Engineer: One phenylalanine stands out on this target, a CBS domain containing membrane protein from Actinoplanes sp. The binder is a 93-residue minibinder. Here are both chains, each numbered from its first residue.

Target sequence: MHVEEIMTRPVRTVHPAATVERAAHTMATHDVTALPVVDATGTLVGMVSECDVLQHQLPATPTAPSRPATVAEIMSPFPITARPATDIAVVADTMLEGDVRSMPVVDRGTVVGIVSRRDVLRTLL

Starting binder sequence: SKPKELAEFIEKKAEQIIFLNVKDPNGSIDDAMEDILTLMKNIKKHSHISSEKFMKQIKEEVREGFKLFIKYLEENYGEDLEKFKDKFLELLN

Folding the sequences together gives this model.
Amino acid sequence: MHVEEIMTRPVRTVHPAATVERAAHTMATHDVTALPVVDATGTLVGMVSECDVLQHQLPATPTAPSRPATVAEIMSPFPITARPATDIAVVADTMLEGDVRSMPVVDRGTVVGIVSRRDVLRTLL
Amino acid sequence: SKPKELAEFIEKKAEQIIFLNVKDPNGSIDDAMEDILTLMKNIKKHSHISSEKFMKQIKEEVREGFKLFIKYLEENYGEDLEKFKDKFLELLN
Repeated sequence: MHVEEIMTRPVRTVHPAATVERAAHTMATHDVTALPVVDATGTLVGMVSECDVLQHQLPATPTAPSRPATVAEIMSPFPITARPATDIAVVADTMLEGDVRSMPVVDRGTVVGIVSRRDVLRTLL
Repeated sequence: SKPKELAEFIEKKAEQIIFLNVKDPNGSIDDAMEDILTLMKNIKKHSHISSEKFMKQIKEEVREGFKLFIKYLEENYGEDLEKFKDKFLELLN
């Protein structure tokens, strides 16, 4: 079974210069826990997760300048990706070995989806 | 040091890439080498990106970090590196 058969579509992405608040809103609105971070040229530069946002937002005491933080500042840069034809068992092993919760799916340089541990778990039941 | 920290970051990502591509029946170590090249090209292109999870402002240290990582590849994947070696060395320019 290939990743493209189980991955989340359409994929929602966020620009690295977007605010953390914008990313949180996108996650909540589309009921997703992570977003691929893609720049204006279409290059995948990171992943931002619900955990990343919560870790940034939960301290109620601001210690930084008053300007809003950007996605680039909190994201996990240069994420491991899968191809559409990647075997889901290998994705599961990669997530376990690398402590990876979600992987962007990239086809010929374009982000076409996202696969989560939950997506993989559904197929192994 | 910053070059050593960058090399270790790339090594960790590279081993995950190799694992993914070698375990996949449709993948290969050659696919892993191409994906590692892509990773390093993206790091070079975006070396000014600041992240709490990535070393801040590594731009000036990229060349030395890449040299250390390429040495790691020579030592651990030398035969697999051979046909990609010129492509990896080109990133030092």

Engineer: That phenylalanine is F78. What surrounds it at the start?

Analyst: Six binder residues pack on the target's F78: F9 from helix 1, L39, N42, I43 and H46 from helix 2, and F54 from the loop that follows. Around that center lie polar contacts, such as the binder's D35 with the target's R83, and K53 with the target's D52. Everything here is computed: each verdict comes from a structure prediction model's interface score, not from a laboratory measurement, so real binding remains unknown.

Engineer: Round 1 is N42Q, in helix 2. How does it compare with the parent sequence?

Analyst: It is inferior by the score, so the parent stays. N42 packs on the target's F78, whereas the model cannot place Q42 reliably. Both side chains end in an amide, so the extra length of glutamine is the likelier problem.

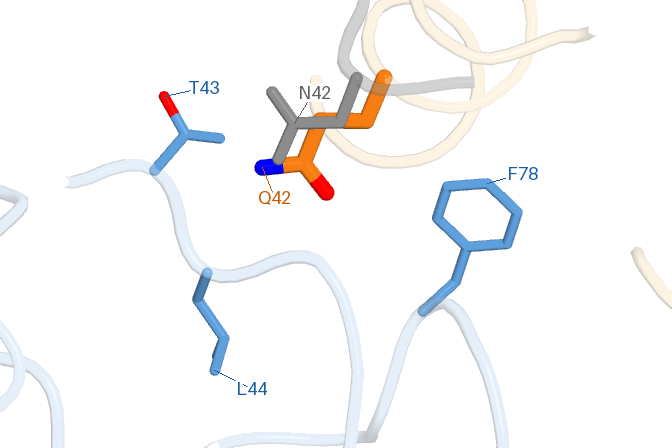
N42Q in close-up, with the old side chain in gray, the new one in orange and the target's T43, L44 and F78 in blue. The close-ups each come from a single predicted structure, whose polar contacts are dashed; a bond that most other predictions lack is treated as absent in the text.

Engineer: Round 2 tries L39I, also in helix 2, on the same parent.

Analyst: Far inferior by the score, and not kept. L39 packs on the target's F78, but the variant has no dependable predicted placement. Isoleucine is just as greasy as leucine, so the difference probably lies in side-chain shape.

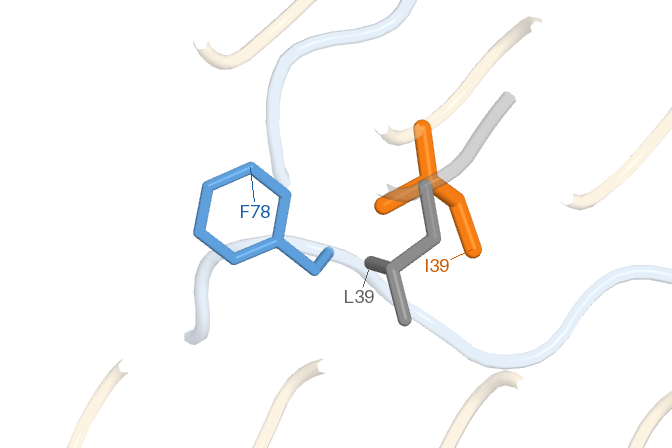
L39I in close-up beside the target's F78.

Engineer: Round 3 is P3A, near the start of helix 1.

Analyst: This one is superior by the score and becomes the parent sequence. Neither P3 nor A3 holds a steady contact with the target. Elsewhere, the binder's D24 gains packing on the target's T86 while I49 loses V45. Those small shifts don't explain the gain.

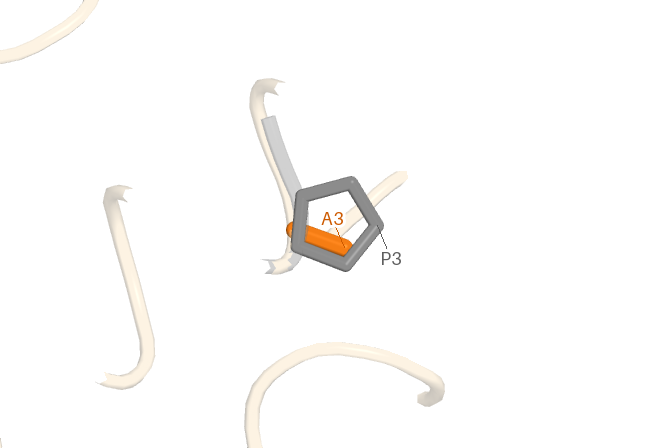
P3A in close-up, with no target residue close enough to be drawn.

Engineer: Round 4 pairs two substitutions, L20K in helix 1 and I49S in the loop after helix 2.

Analyst: The pair is far inferior by the score, and the parent stands. L20 lightly touches a pocket lined by the target's T81, A82, T86, V90, T94 and M103, and I49 packs on M75. With K20 and S49 the model finds no trustworthy pose. Swapping two greasy side chains for polar ones plausibly costs packing, though the round can't say which matters more.

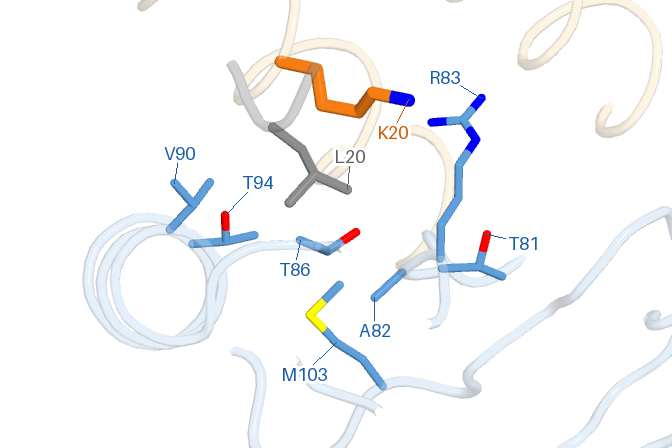
L20K laid onto the earlier design's pose, near the target's T81, A82, R83, T86, V90, T94 and M103.

Engineer: Round 5 is K53M, in that same loop.

Analyst: Inferior by the score, so it is dropped. K53 forms a salt bridge with the target's D52 and a hydrogen bond to S76; M53 keeps no steady contact. Nearby, H46 loses F78, and S51 and E52 lose their hydrogen bonds to the target's M75 and E73. Methionine has no charge to offer D52, which is a likely part of the cost.

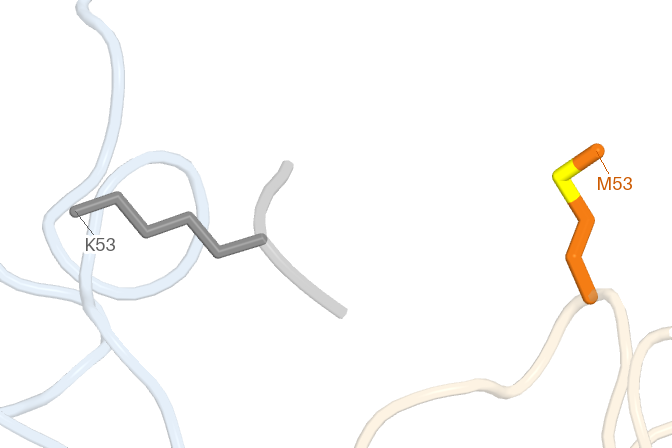
K53M in close-up, the old binder laid onto the new pose, with no target residue close enough to be drawn.

Engineer: Round 6 joins S51N and Q57Y, both in the loop region.

Analyst: Together they are superior by the score, and both carry forward. S51 hydrogen-bonds to the backbone of the target's M75. N51 reaches the backbone of both A72 and M75 and packs on E73, perhaps because its amide is larger than serine's hydroxyl. K53 also gains a bond to the backbone of I74, while E52 loses its link to E73. Position 57 has no steady target contact before or after, so its share is unknown.

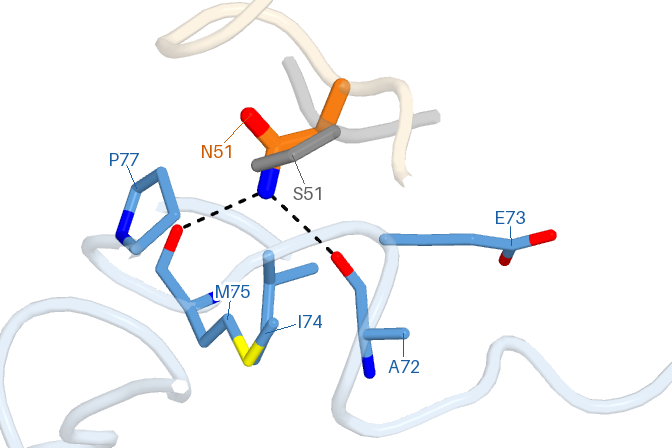
S51N in close-up with the target's A72, E73, I74, M75 and P77.

Engineer: Round 7 is L20Q/K53F, returning to two earlier positions.

Analyst: It is inferior by the score, and the parent stays. Q20 still packs on the target's V90 and gains hydrogen bonds to T94 and the backbone of T81, but loses packing on T94 and M103. F53 packs on P77, yet gives up the salt bridge with D52 and the bonds to S76 and I74. An uncharged ring can't replace lysine's charge beside D52, though the pairing leaves the blame shared.

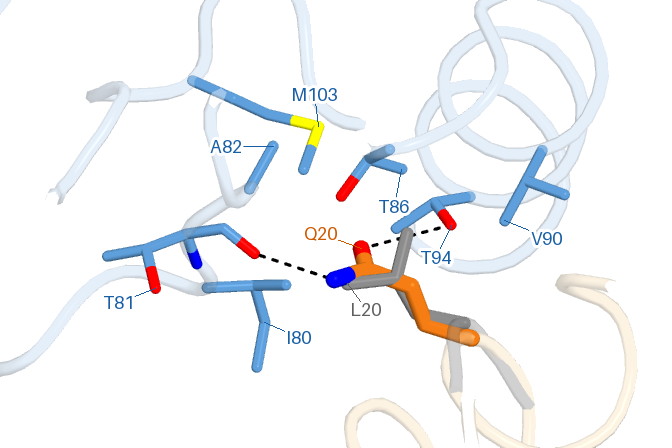
L20Q in close-up with the target's I80, T81, A82, T86, V90, T94 and M103.

Engineer: Round 8 brings in two glutamates: P25E, in the loop between the helices, and H46E, in helix 2.

Analyst: Far inferior by the score, and neither is kept. P25 grazes the target's D87 and V90. H46 hydrogen-bonds to D39 and packs on T43, V45 and F78. The variant has no reliable pose. Each glutamate would sit where its predecessor meets a target acid, so repulsion between like charges is a reasonable suspicion.

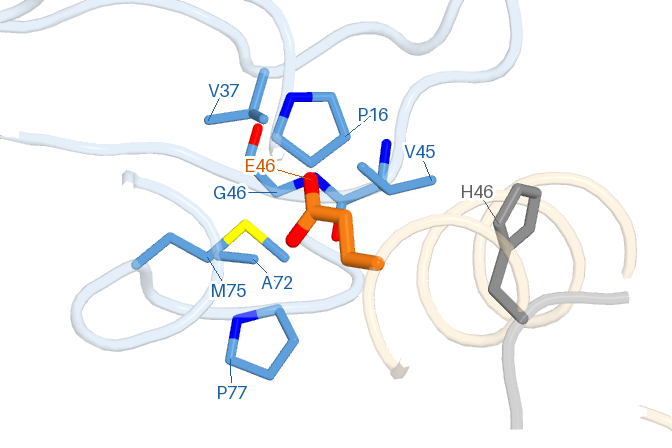
H46E laid onto the earlier design's pose, near the target's P16, V37, V45, G46, A72, M75 and P77.

Engineer: Round 9 changes two helix 2 residues, I43Y and K45L.

Analyst: The result is far inferior by the score; the parent is unchanged. Y43 still packs on the target's F78, as I43 does. K45 hydrogen-bonds to T41 and T43, and L45 has no steady contact at all. Leucine can't form those bonds, which may explain part of the drop. H46 also loses F78, F19 loses T94 and I49 loses M75, while N42 gains a bond to the backbone of L44.

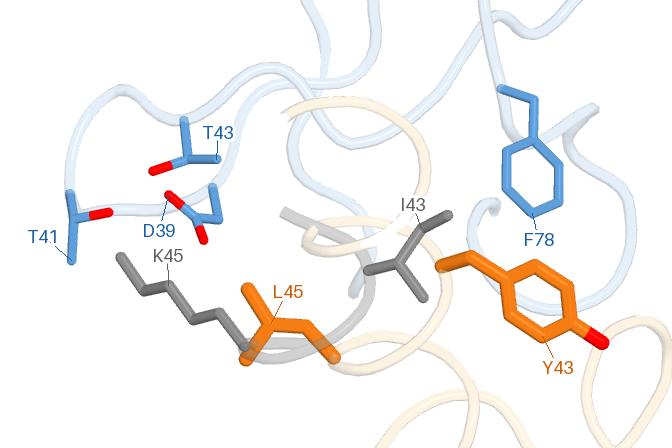
K45L and I43Y in close-up with the target's D39, T41, T43 and F78.

Engineer: Round 10 is L39V/F54K, one in helix 2 and one in the loop.

Analyst: Far inferior by the score, so both are set aside. L39 packs on the target's F78, and V39 only grazes it. F54 packs on P77 and F78, while K54 leaves both for a faint touch on E73 and I74. The smaller valine and the charged lysine both seem poor partners for a greasy ring. K53 also loses D52 and I74, and N51 loses M75.

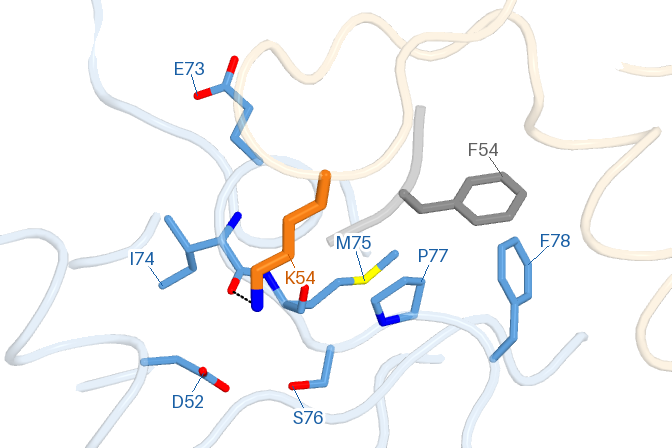
F54K in close-up with the target's D52, E73, I74, M75, S76, P77 and F78.

Engineer: Round 11 is F19K, in helix 1.

Analyst: It is superior by the score and becomes the parent sequence. F19 packs on the target's D93, T94 and E97; K19 forms a salt bridge with E97 instead. A positive charge likely suits this acidic patch better than a ring. K23 also gains a salt bridge with E97, K45 gains one with D39, and D24 bonds to the backbone of D87.

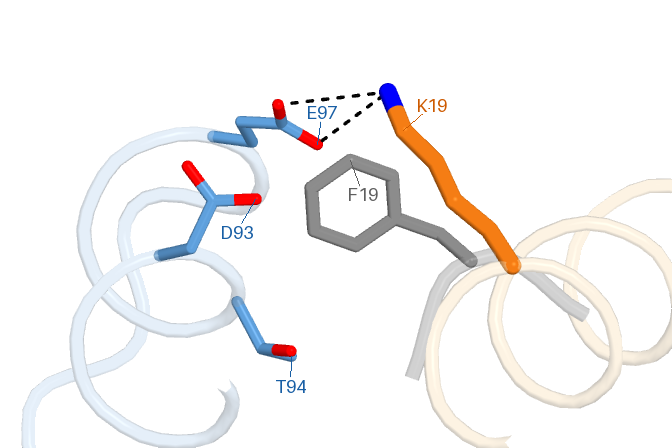
F19K in close-up with the target's D93, T94 and E97.

Engineer: Round 12 is K23T in helix 1 with D35E in helix 2.

Analyst: Inferior by the score, and not carried on. K23 packs on the target's V90 and forms salt bridges with D93 and E97; T23 only brushes V90. E35 keeps D35's salt bridge with R83. The lost positive charge at 23 is the more visible change, but the two aren't separated.

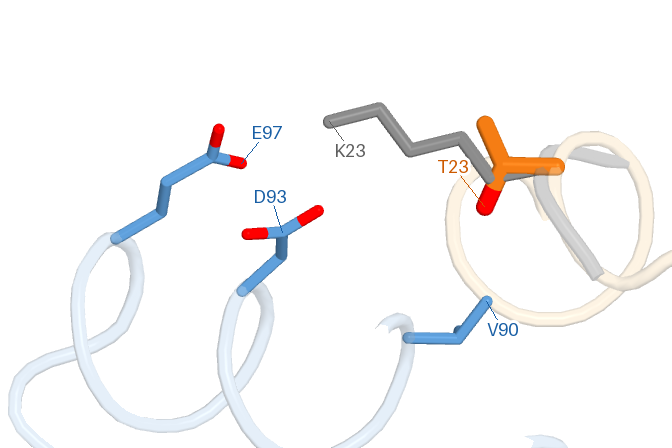
K23T in close-up with the target's V90, D93 and E97.

Engineer: Round 13 is Q16L, in helix 1, with D24S, in the loop after it.

Analyst: The pair is inferior by the score, so the parent holds. L16 keeps Q16's packing on the target's I80 and adds E97 and G98. S24 keeps the bond to the backbone of D87 but loses packing on T86 and V90. Serine is smaller, which may account for that loss. Salt bridges from K23 to E97 and from K45 to D39 also disappear, despite a few gains elsewhere.

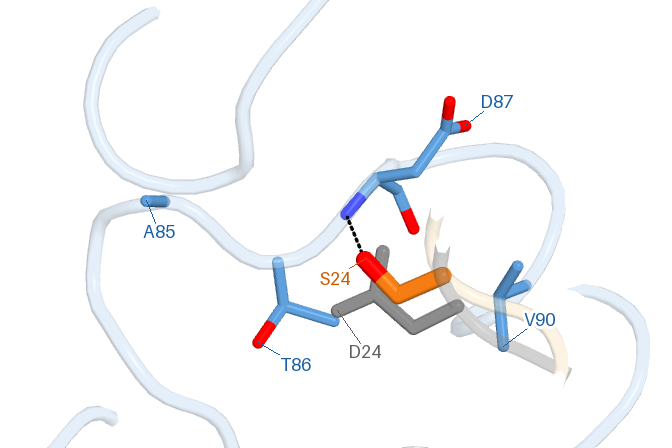
D24S in close-up with the target's A85, T86, D87 and V90.

Engineer: Round 14 keeps Q16L but pairs it with H46Y.

Analyst: This pair is superior by the score, and both join the parent sequence. L16 again packs on the target's I80, E97 and G98. Y46 keeps H46's hydrogen bond to D39 and its packing on D39, V45 and F78, and adds T43. Tyrosine's larger ring plausibly helps, but credit belongs to the pair. E52 regains its bond with E73, while K23 loses E97 and I49 loses M75.

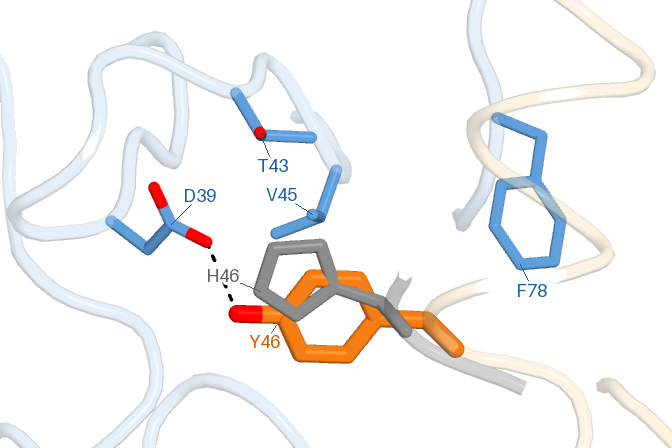
H46Y in close-up with the target's D39, T43, V45 and F78.

Engineer: Round 15 is K13Y/K23R, both in helix 1.

Analyst: Far inferior by the score; neither stays. K13 packs on the target's I80 and hydrogen-bonds to the backbone of F78. Y13 packs on both residues but loses that bond. R23 keeps V90 and D93 and adds E97. L20 loses V90 and T94, a possible loss of greasy packing, yet the contacts don't fully explain so large a drop.

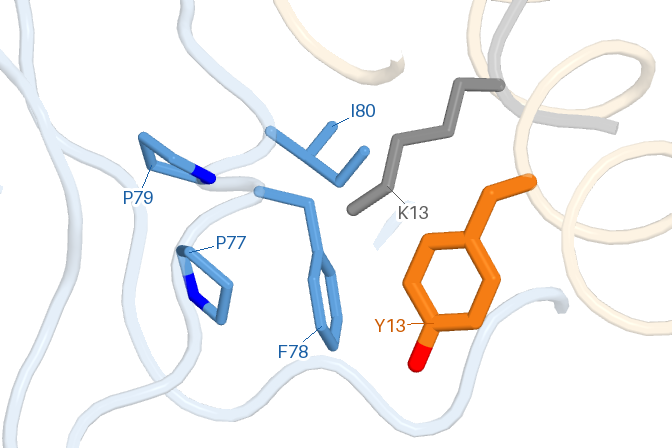
K13Y in close-up with the target's P77, F78, P79 and I80.

Engineer: Round 16 puts in two aromatics, F9W in helix 1 and D35Y in helix 2.

Analyst: Far inferior by the score, and the parent stays. W9 still packs on the target's F78. Y35 bonds to T81 and the backbone of P79 but gives up D35's salt bridge with R83, since tyrosine lacks the negative charge. D31 loses R83 too, and N42 loses T43 and L44. The bulk of tryptophan could also contribute.

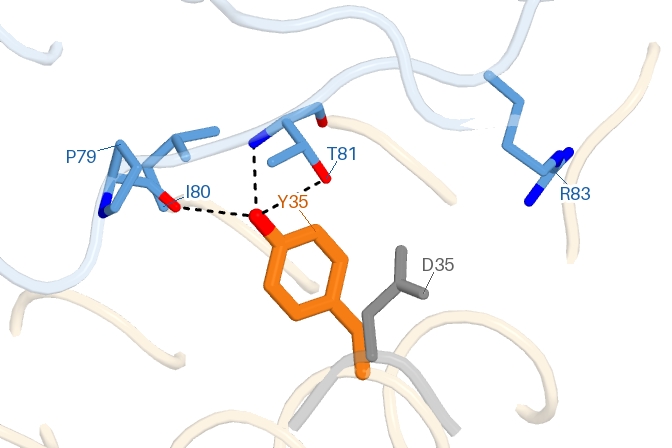
D35Y in close-up with the target's P79, I80, T81 and R83.

Engineer: Round 17 is Y46P/N51Q.

Analyst: Far inferior by the score, so the parent is retained. Y46 bonds to the target's D39 and packs on D39, T43, V45 and F78; N51 bonds to the backbone of A72 and M75 and packs on P77. The variant has no pose worth trusting. Proline lacks tyrosine's ring and hydroxyl, a likely loss, but glutamine's part is unresolved.

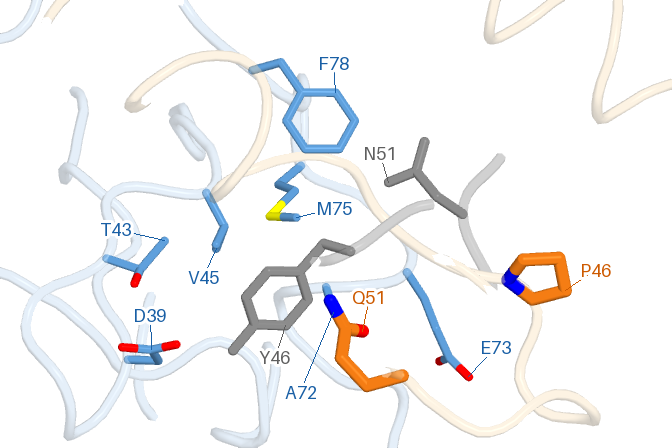
Y46P and N51Q laid onto the earlier design's pose, near the target's D39, T43, V45, A72, E73, M75 and F78.

Engineer: Which sequence stands at the end?

Analyst: The parent from round 14, carrying P3A, Q16L, F19K, H46Y, S51N and Q57Y. It is far superior to the starting design by the score, and its predicted interface is confident.

Final binder sequence: SKAKELAEFIEKKAELIIKLNVKDPNGSIDDAMEDILTLMKNIKKYSHISNEKFMKYIKEEVREGFKLFIKYLEENYGEDLEKFKDKFLELLN

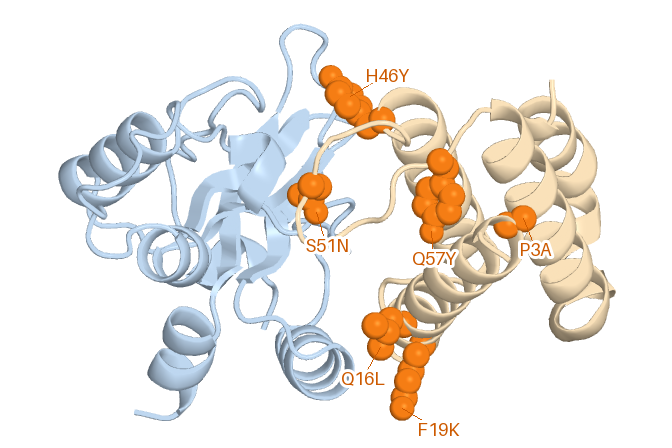
The whole final complex, with the target in pale blue, the binder in pale orange and the side chains that differ from the start as orange spheres.

Engineer: So what does this target want from a binder?

Analyst: The predictions favor a greasy cluster around the target's F78: F9, L39, I43 and F54, with an aromatic at 46 that can also bond to D39. Leucine at 39 looks particular, since isoleucine alone does badly and valine does badly in a pair. N42 belongs there too, and even glutamine is a step down.

Around that cluster, charges should be matched. Lysine at 19 suits E97, the clearest lesson because it was tested alone. Lysine at 53 suits D52, and at 45 it suits D39 and the nearby threonines. Position 23 seems to want a positive charge near D93, though arginine remains unsettled. An acid at 35 answers R83. At 51, asparagine's reach to the backbone of A72 and M75 looks useful.

Leucine fits at 20, and probably at 16, where its two trials split with different partners. What to avoid is polar replacements in the greasy contacts, loss of lysines facing acids, and new acids near D39 or D87. Many of these lessons rest on paired substitutions, so they are leads to test one at a time.